A nanobody against a histidine kinase: reading an interface one mutation at a time

Near the far end of this target's chain, a phenylalanine sits just after two glutamates, so a greasy ring and a strong negative charge lie side by side. A binder settling here has to satisfy both. The target is a histidine kinase from Caballeronia, and the sequence shown may be only one domain of it. Histidine kinases help bacteria sense and respond to their surroundings. Every structure and every outcome described here is computed, and no experiment stands behind any of them.

Target sequence: MLLANADKALGESLSSLFALKGFSTDFALDVTSVRTIVRSWKPQVTFLDTRIGGCGNYALVRELRVLNGDRSGVIIAMSSFLPEEPVHLLKEAGYDGHCRRPCAVWQMTDLLEEFFAPGPGSAR
Starting nanobody sequence: QVQLVESGGGSVQAGGSLRLSCAASGSSVSDLYMGWYRQAPGKQRELVAAIINDRNIRYADFVKGRFTISRDNAKNTVYLQMNSLKPEDTAVYYCKALILFGPGYGDDSDYWGQGTQVTVSS

Predicted structure:
Amino acid sequence: MLLANADKALGESLSSLFALKGFSTDFALDVTSVRTIVRSWKPQVTFLDTRIGGCGNYALVRELRVLNGDRSGVIIAMSSFLPEEPVHLLKEAGYDGHCRRPCAVWQMTDLLEEFFAPGPGSAR
Amino acid sequence: QVQLVESGGGSVQAGGSLRLSCAASGSSVSDLYMGWYRQAPGKQRELVAAIINDRNIRYADFVKGRFTISRDNAKNTVYLQMNSLKPEDTAVYYCKALILFGPGYGDDSDYWGQGTQVTVSS
């Protein structure tokens, strides 16, 4: 999984938590890093903070869908602040879901555990 | 509020086929994680197949290509086509939905159907 958020301390804390749960996790602070990691590592799921590149990151998500097609995985919007981005704009850009504030850790782990098969020594 | 209704269960001989349907109401299936689960007597409920979008489909290892999950957005329905059925496939099959685009990921974001019985006789 990829976690994309401009808050370095939050990203490090969540990445450490998910790594302890056995998920393969990477963290990105900016749009350039998101693009690079998605292109090379091709994460199965990306939790993308809507403010990391500004205004819902619509151009970035559209680019990721063109660049990797079906291999861009699942992209979930994370809203850190109000007002939240309109759902119809998130859908139009290519987001697959929206984890509204507060985006609870158990909601993230439920999706990862139920849908995404872990490798040896990873979470189920 | 999402409601799920399973149908298509029944009794079939080993090697036979069944098609399960999960009709959703209260939300579009395109906004949902949809999964099929099964529970045999005395066993824990286990994942059979799941679909998030047309690009992201998962099957349990025991499926081994025998089952296919699909969805029809116009009918707001998710299907499980079950082929080459075996007696060990006998269980109650449940449909589950998780709201991916909704009012939030709260405690009421998970929805279950009441289940449909599948019985495979040798």

Residues are numbered straight along each chain, not by an antibody scheme. The distinctive phenylalanine is the target's F115, and the glutamates are E113 and E114. In the starting model, the binder's Y33, A50, I52, N56 and R58 all lie against F115. Charge pairs surround this patch: the binder's D31 with the target's K91, R55 with D70, and K96 with E114. Further along, the binder's F101 fills a groove lined by the target's V87, K91, Y95, D96, G97 and H98. This design is the first current lead, and each mutant below is built on whichever design is the lead at that point.

Scoring of the N53I mutant against the target places it below the current lead, by a plain margin in the prediction. N53 sits in CDR2, the binder's second loop, where its side chain hydrogen-bonds to the target's D96. The model offers no trustworthy placement for I53. A likely reason is that isoleucine's side chain cannot hydrogen-bond, which leaves D96 without that polar partner. The lead is unchanged.

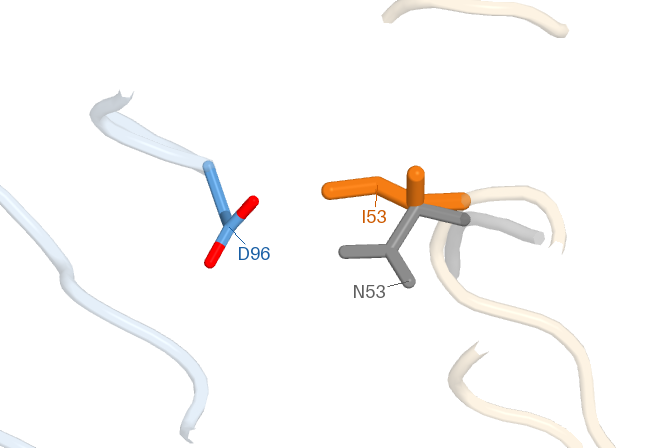
Close-up of N53I, with the old side chain in gray, the new one in orange and the target's D96 in blue. These views use one predicted model apiece and draw its polar contacts as dashes; a bond that most other predictions lack is treated as absent in the text.

With K96I/Y105N in place, predicted binding to the target is far weaker than for the current lead. Both residues belong to CDR3, the long third loop. K96 pairs its positive charge with the target's E114, while Y105 rests on H98 and C99 and makes a backbone hydrogen bond to Q107. Neither replacement has a position that can be relied on. Isoleucine has no charge to offer E114, which probably hurts, but the two mutations arrive together and their effects cannot be separated here. The lead stays as it is.

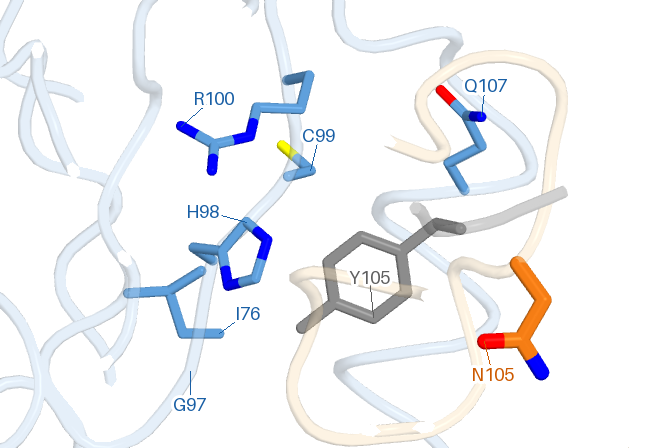
Close-up of Y105N, with the target's I76, G97, H98, C99, R100 and Q107.

If L100H is engineered into this binder, the target is expected to find it a much looser partner than the current lead. L100, also in CDR3, is joined to the target's H98 by a hydrogen bond between the two backbones. The pose of H100 is too uncertain to interpret. Since histidine has a backbone that could in principle make the same bond, the listed contacts do not explain so large a drop. The mutation is not kept.

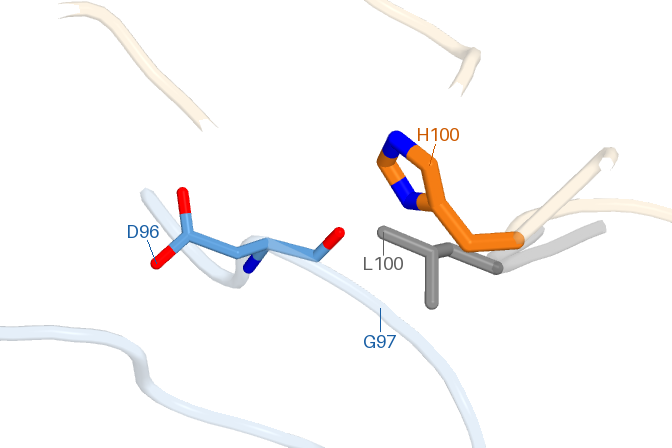
Close-up of L100H, with the target's D96 and G97.

The Y105V mutant of this binder is predicted to bind the target about as tightly as the current lead. Here Y105 is changed alone. V105 loses the tyrosine's contacts with H98, C99 and Q107 and finds no lasting ones of its own. Elsewhere, the binder's Y33 gains contact with the target's L111, and its Y37 with E114. Those gains may offset the loss, which would fit a level result. With no improvement, the lead carries on unchanged.

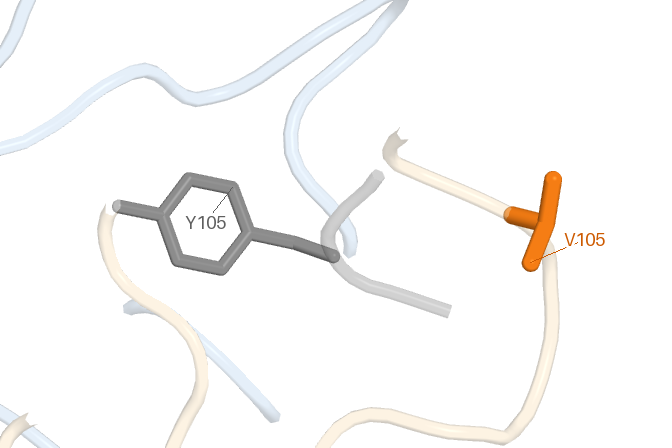
Close-up of Y105V, with the old binder laid onto the new pose and no target residue near enough to be drawn.

Scoring of the N53Y/R58S mutant places it far below the current lead in the prediction. Both positions are in CDR2. N53 holds D96, as before, while the side chain of R58 hydrogen-bonds to the target's backbone at E114 and F115 and also lies against F115 and A117. The model cannot settle either new side chain. Serine is much shorter than arginine and probably cannot cover the same ground, though N53Y may share the blame. The lead remains in place.

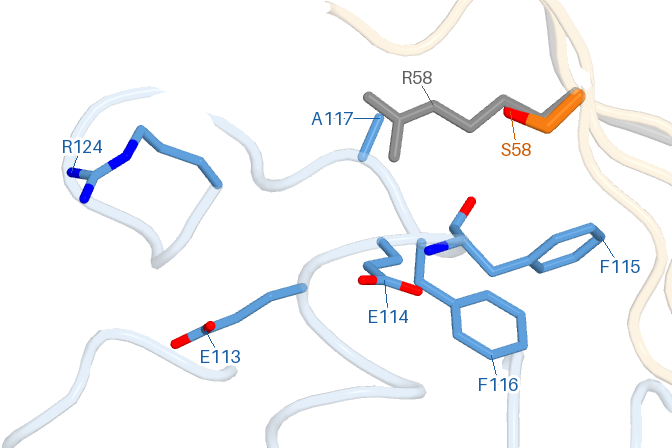
Close-up of R58S, laid onto the earlier design's pose, with the target's E113, E114, F115, F116, A117 and R124.

With Y33D in place, binding to the target is predicted to be far weaker than for the current lead. Y33 is in CDR1, the first loop, and its ring lies against F115. D33 comes without a dependable pose. The swap removes an aromatic ring and brings a negative charge close to the target's own glutamates, a poor match that plausibly accounts for the fall. The lead does not change.

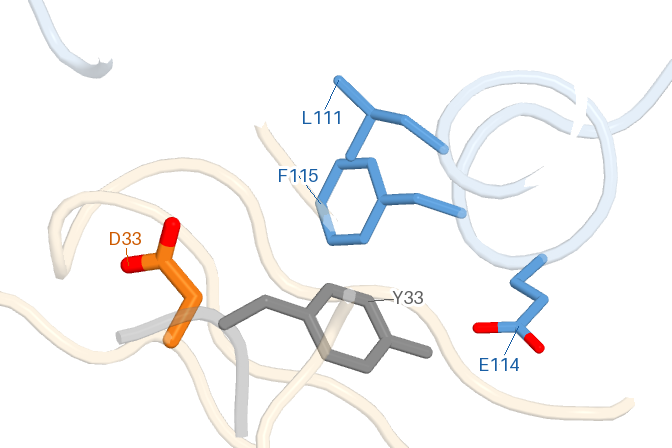
Close-up of Y33D, laid onto the earlier design's pose, with the target's L111, E114 and F115.

If F101H is engineered into this binder, the target is predicted to find it a far looser partner than the current lead. F101 is the CDR3 residue filling the groove from V87 to H98. No placement of H101 is firm enough to read. Histidine's ring is smaller and more polar than phenylalanine's, so it probably fills this groove less well. The lead keeps its phenylalanine.

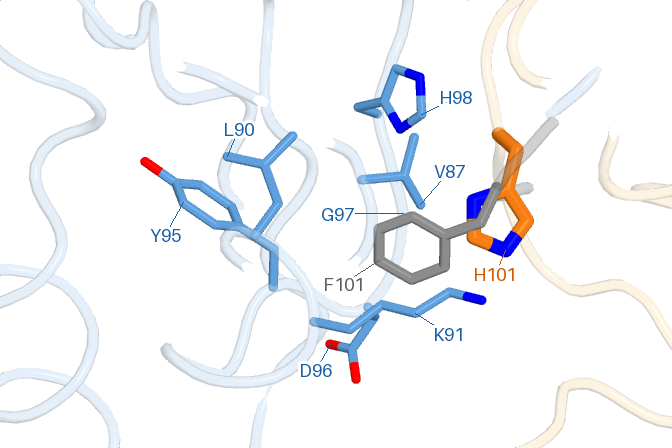
Close-up of F101H, with the target's V87, L90, K91, Y95, D96, G97 and H98.

The G102P mutant of this binder is predicted to bind the target more tightly than the current lead. G102 follows F101 in CDR3 and makes only slight contact with the target's R100. P102 lies against R100 and adds a backbone hydrogen bond to it. Proline has more surface than glycine and a stiffer backbone, either of which could help hold the loop in place. This mutant becomes the current lead, and P102 is carried forward.

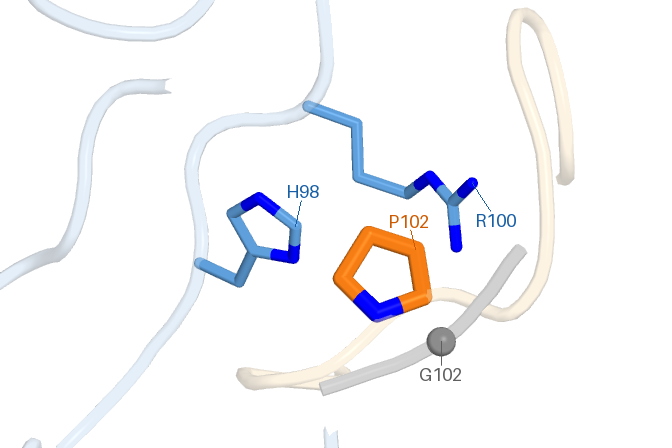
Close-up of G102P, with the target's H98 and R100.

Scoring of the Y33K/F101W mutant places it above the current lead in the prediction. In that lead, Y33 touches E114 and F115. K33 keeps contact with F115, forms a salt bridge with E114, and hydrogen-bonds through its side chain to the target's backbone at D110 and L111. W101 keeps the groove contacts of F101, reaches L90 as well, and adds a side-chain hydrogen bond to the backbone of D96. The whole pose shifts: the binder's Y37, L47 and A50 now meet E114, while P102 gives up its packing against R100. A positive charge beside glutamate and a larger aromatic in the groove both suit their surroundings, but the gain belongs to the pair. Both mutations are carried forward in the new lead.

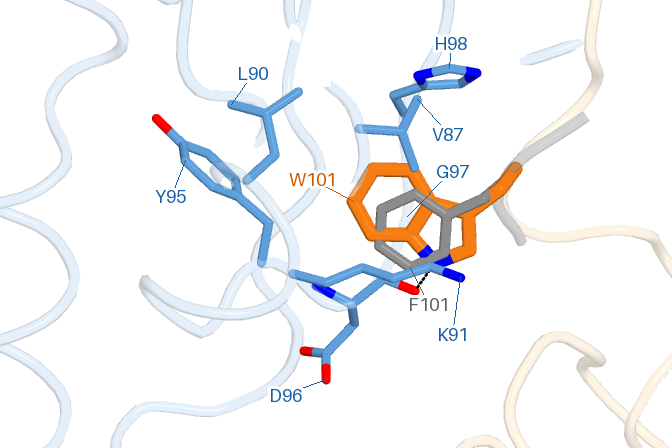
Close-up of F101W, with the target's V87, L90, K91, Y95, D96, G97 and H98.

With S109Y in place, binding to the target is predicted to be about the same as for the current lead. S109 is late in CDR3 and has no lasting contact with the target, and Y109 has none either. A larger side chain that meets nothing would be expected to change little. The lead stands.

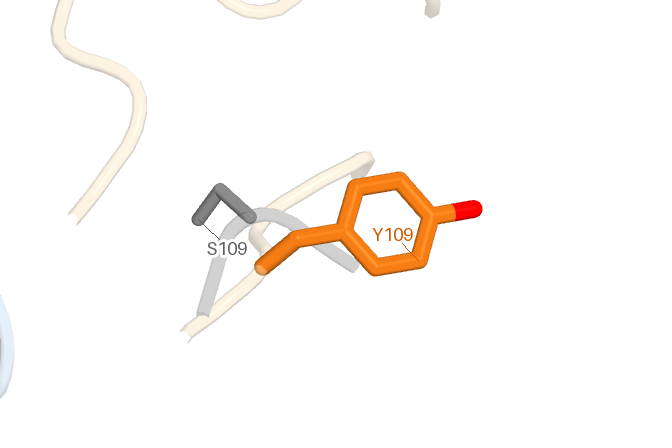
Close-up of S109Y, with no target residue near enough to be drawn.

If K33E/N56D is engineered into this binder, the target is expected to find it a far looser partner than the current lead. K33 has its salt bridge with E114 and its backbone hydrogen bonds, while N56, in CDR2, rests against the target's V74 and F115. Neither replacement can be placed with confidence. E33 would set a negative charge against E114, where a positive one had been, and that is a likely cause. The share due to N56D is unknown. The lead is kept.

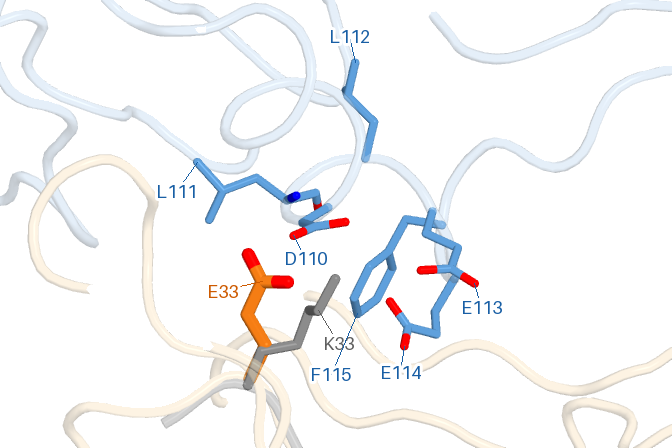
Close-up of K33E, laid onto the earlier design's pose, with the target's D110, L111, L112, E113, E114 and F115.

The D110N mutant of this binder is predicted to bind the target more tightly than the current lead. Both chains have an aspartate numbered 110, and in the lead the two sit close together, negative beside negative. The binder's N110 instead hydrogen-bonds to the target's D110. Removing one of two like charges probably eases the contact, even though R58 loses its hydrogen bond to the backbone of F115. This mutant is the new current lead.

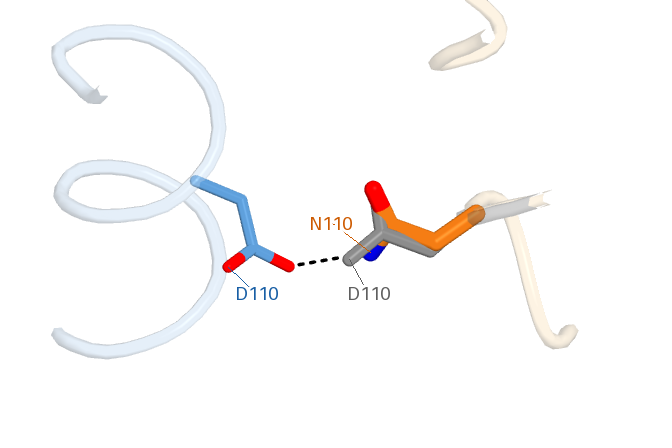
Close-up of the binder's D110N, with the target's D110.

Scoring of the P103D/S109Y mutant places it level with the current lead in the prediction. P103, in CDR3, only grazes the target's F81 and R100, and D103 holds no steady contact. Y109 now lies against the target's W106 and Q107, yet the binder's Y105 lets go of F81 and R100. The gain and the losses may roughly cancel. Neither mutation is carried forward.

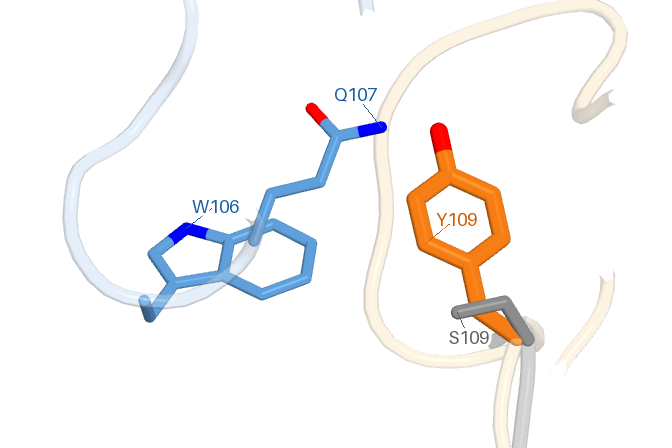
Close-up of S109Y, with the target's W106 and Q107.

With L100Y/Y105Q in place, binding to the target is predicted to be far weaker than for the current lead. L100 still has its backbone-to-backbone bond with H98, and Y105 lies against F81 and R100. Neither new residue gets a pose worth trusting. Position 105 accepted valine earlier without a predicted cost, so L100Y is the likelier culprit, but glutamine is never tried there alone. The lead is untouched.

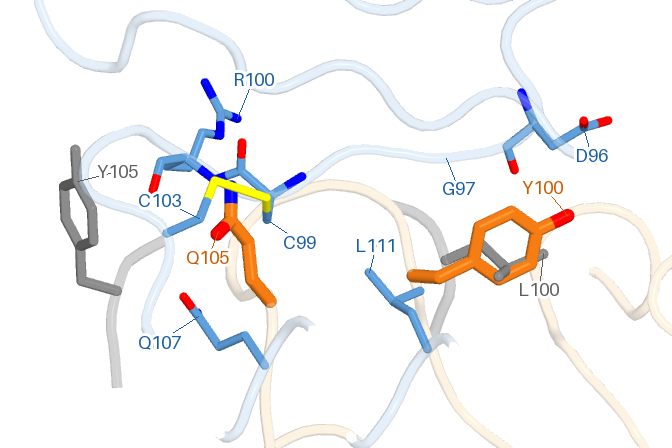
Close-up of L100Y/Y105Q, laid onto the earlier design's pose, with the target's D96, G97, C99, R100, C103, Q107 and L111.

If Y105D is engineered into this binder, the target is expected to find it an unchanged partner compared with the current lead. D105 loses the tyrosine's contacts with F81 and R100 and holds nothing steady in their place. As with valine, this suggests that those contacts add little to the predicted binding. The lead remains.

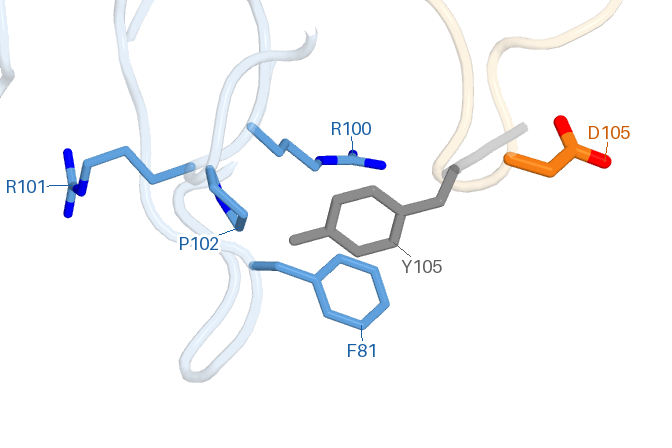
Close-up of Y105D, with the target's F81, R100, R101 and P102.

The K96L/G104V mutant of this binder is predicted to bind the target far less tightly than the current lead. In that lead, K96 forms salt bridges with both E113 and E114, and G104 just brushes F81. L96 keeps only a faint contact with E114, and V104 only a faint one with R100. A new salt bridge between the binder's R55 and the target's D96 does not make up the difference. Losing the positive charge at 96 is the probable reason, though G104V is not tested separately.

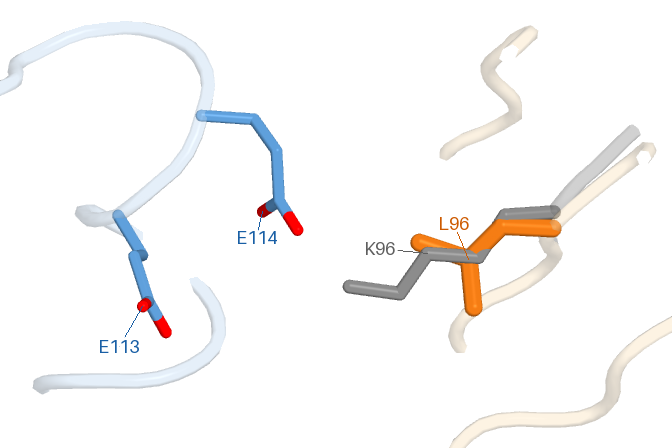
Close-up of K96L, with the target's E113 and E114.

The best design overall is therefore the D110N mutant, which carries Y33K, F101W, G102P and D110N together. It is predicted to bind far better than the starting nanobody.

Final nanobody sequence: QVQLVESGGGSVQAGGSLRLSCAASGSSVSDLKMGWYRQAPGKQRELVAAIINDRNIRYADFVKGRFTISRDNAKNTVYLQMNSLKPEDTAVYYCKALILWPPGYGDDSNYWGQGTQVTVSS

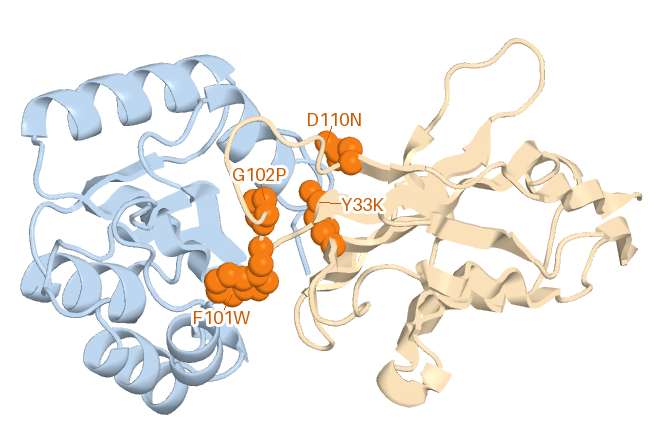
The whole final complex, with the target in pale blue, the binder in pale orange and the side chains that differ from the start as orange spheres.

What do the predictions favor against this target? Around E113 and E114 they favor positive side chains on the binder: lysine at 96, and lysine at 33, where it also lies against F115. Acids at 33 do badly in both mutants that try them, once alone and once alongside N56D. Both mutants that lose K96 fall far behind, each with a second mutation present. The groove from V87 to H98 favors a large aromatic at 101: histidine fares far worse than phenylalanine, while tryptophan appears in an improved pair.

In CDR2, N53 is worth keeping for its hydrogen bond to D96, and R58 probably for its reach to the target's backbone. L100 is also best left alone, although its contacts do not say why. Proline at 102 and an uncharged, polar asparagine at 110, facing the target's D110, are each favored on their own evidence. Position 105 is freer, since valine and aspartate both hold level there, and tyrosine at 109 brings no predicted gain. Above all, the predictions warn against placing negative charge beside this target's acids, and against giving up a salt bridge for a greasy side chain.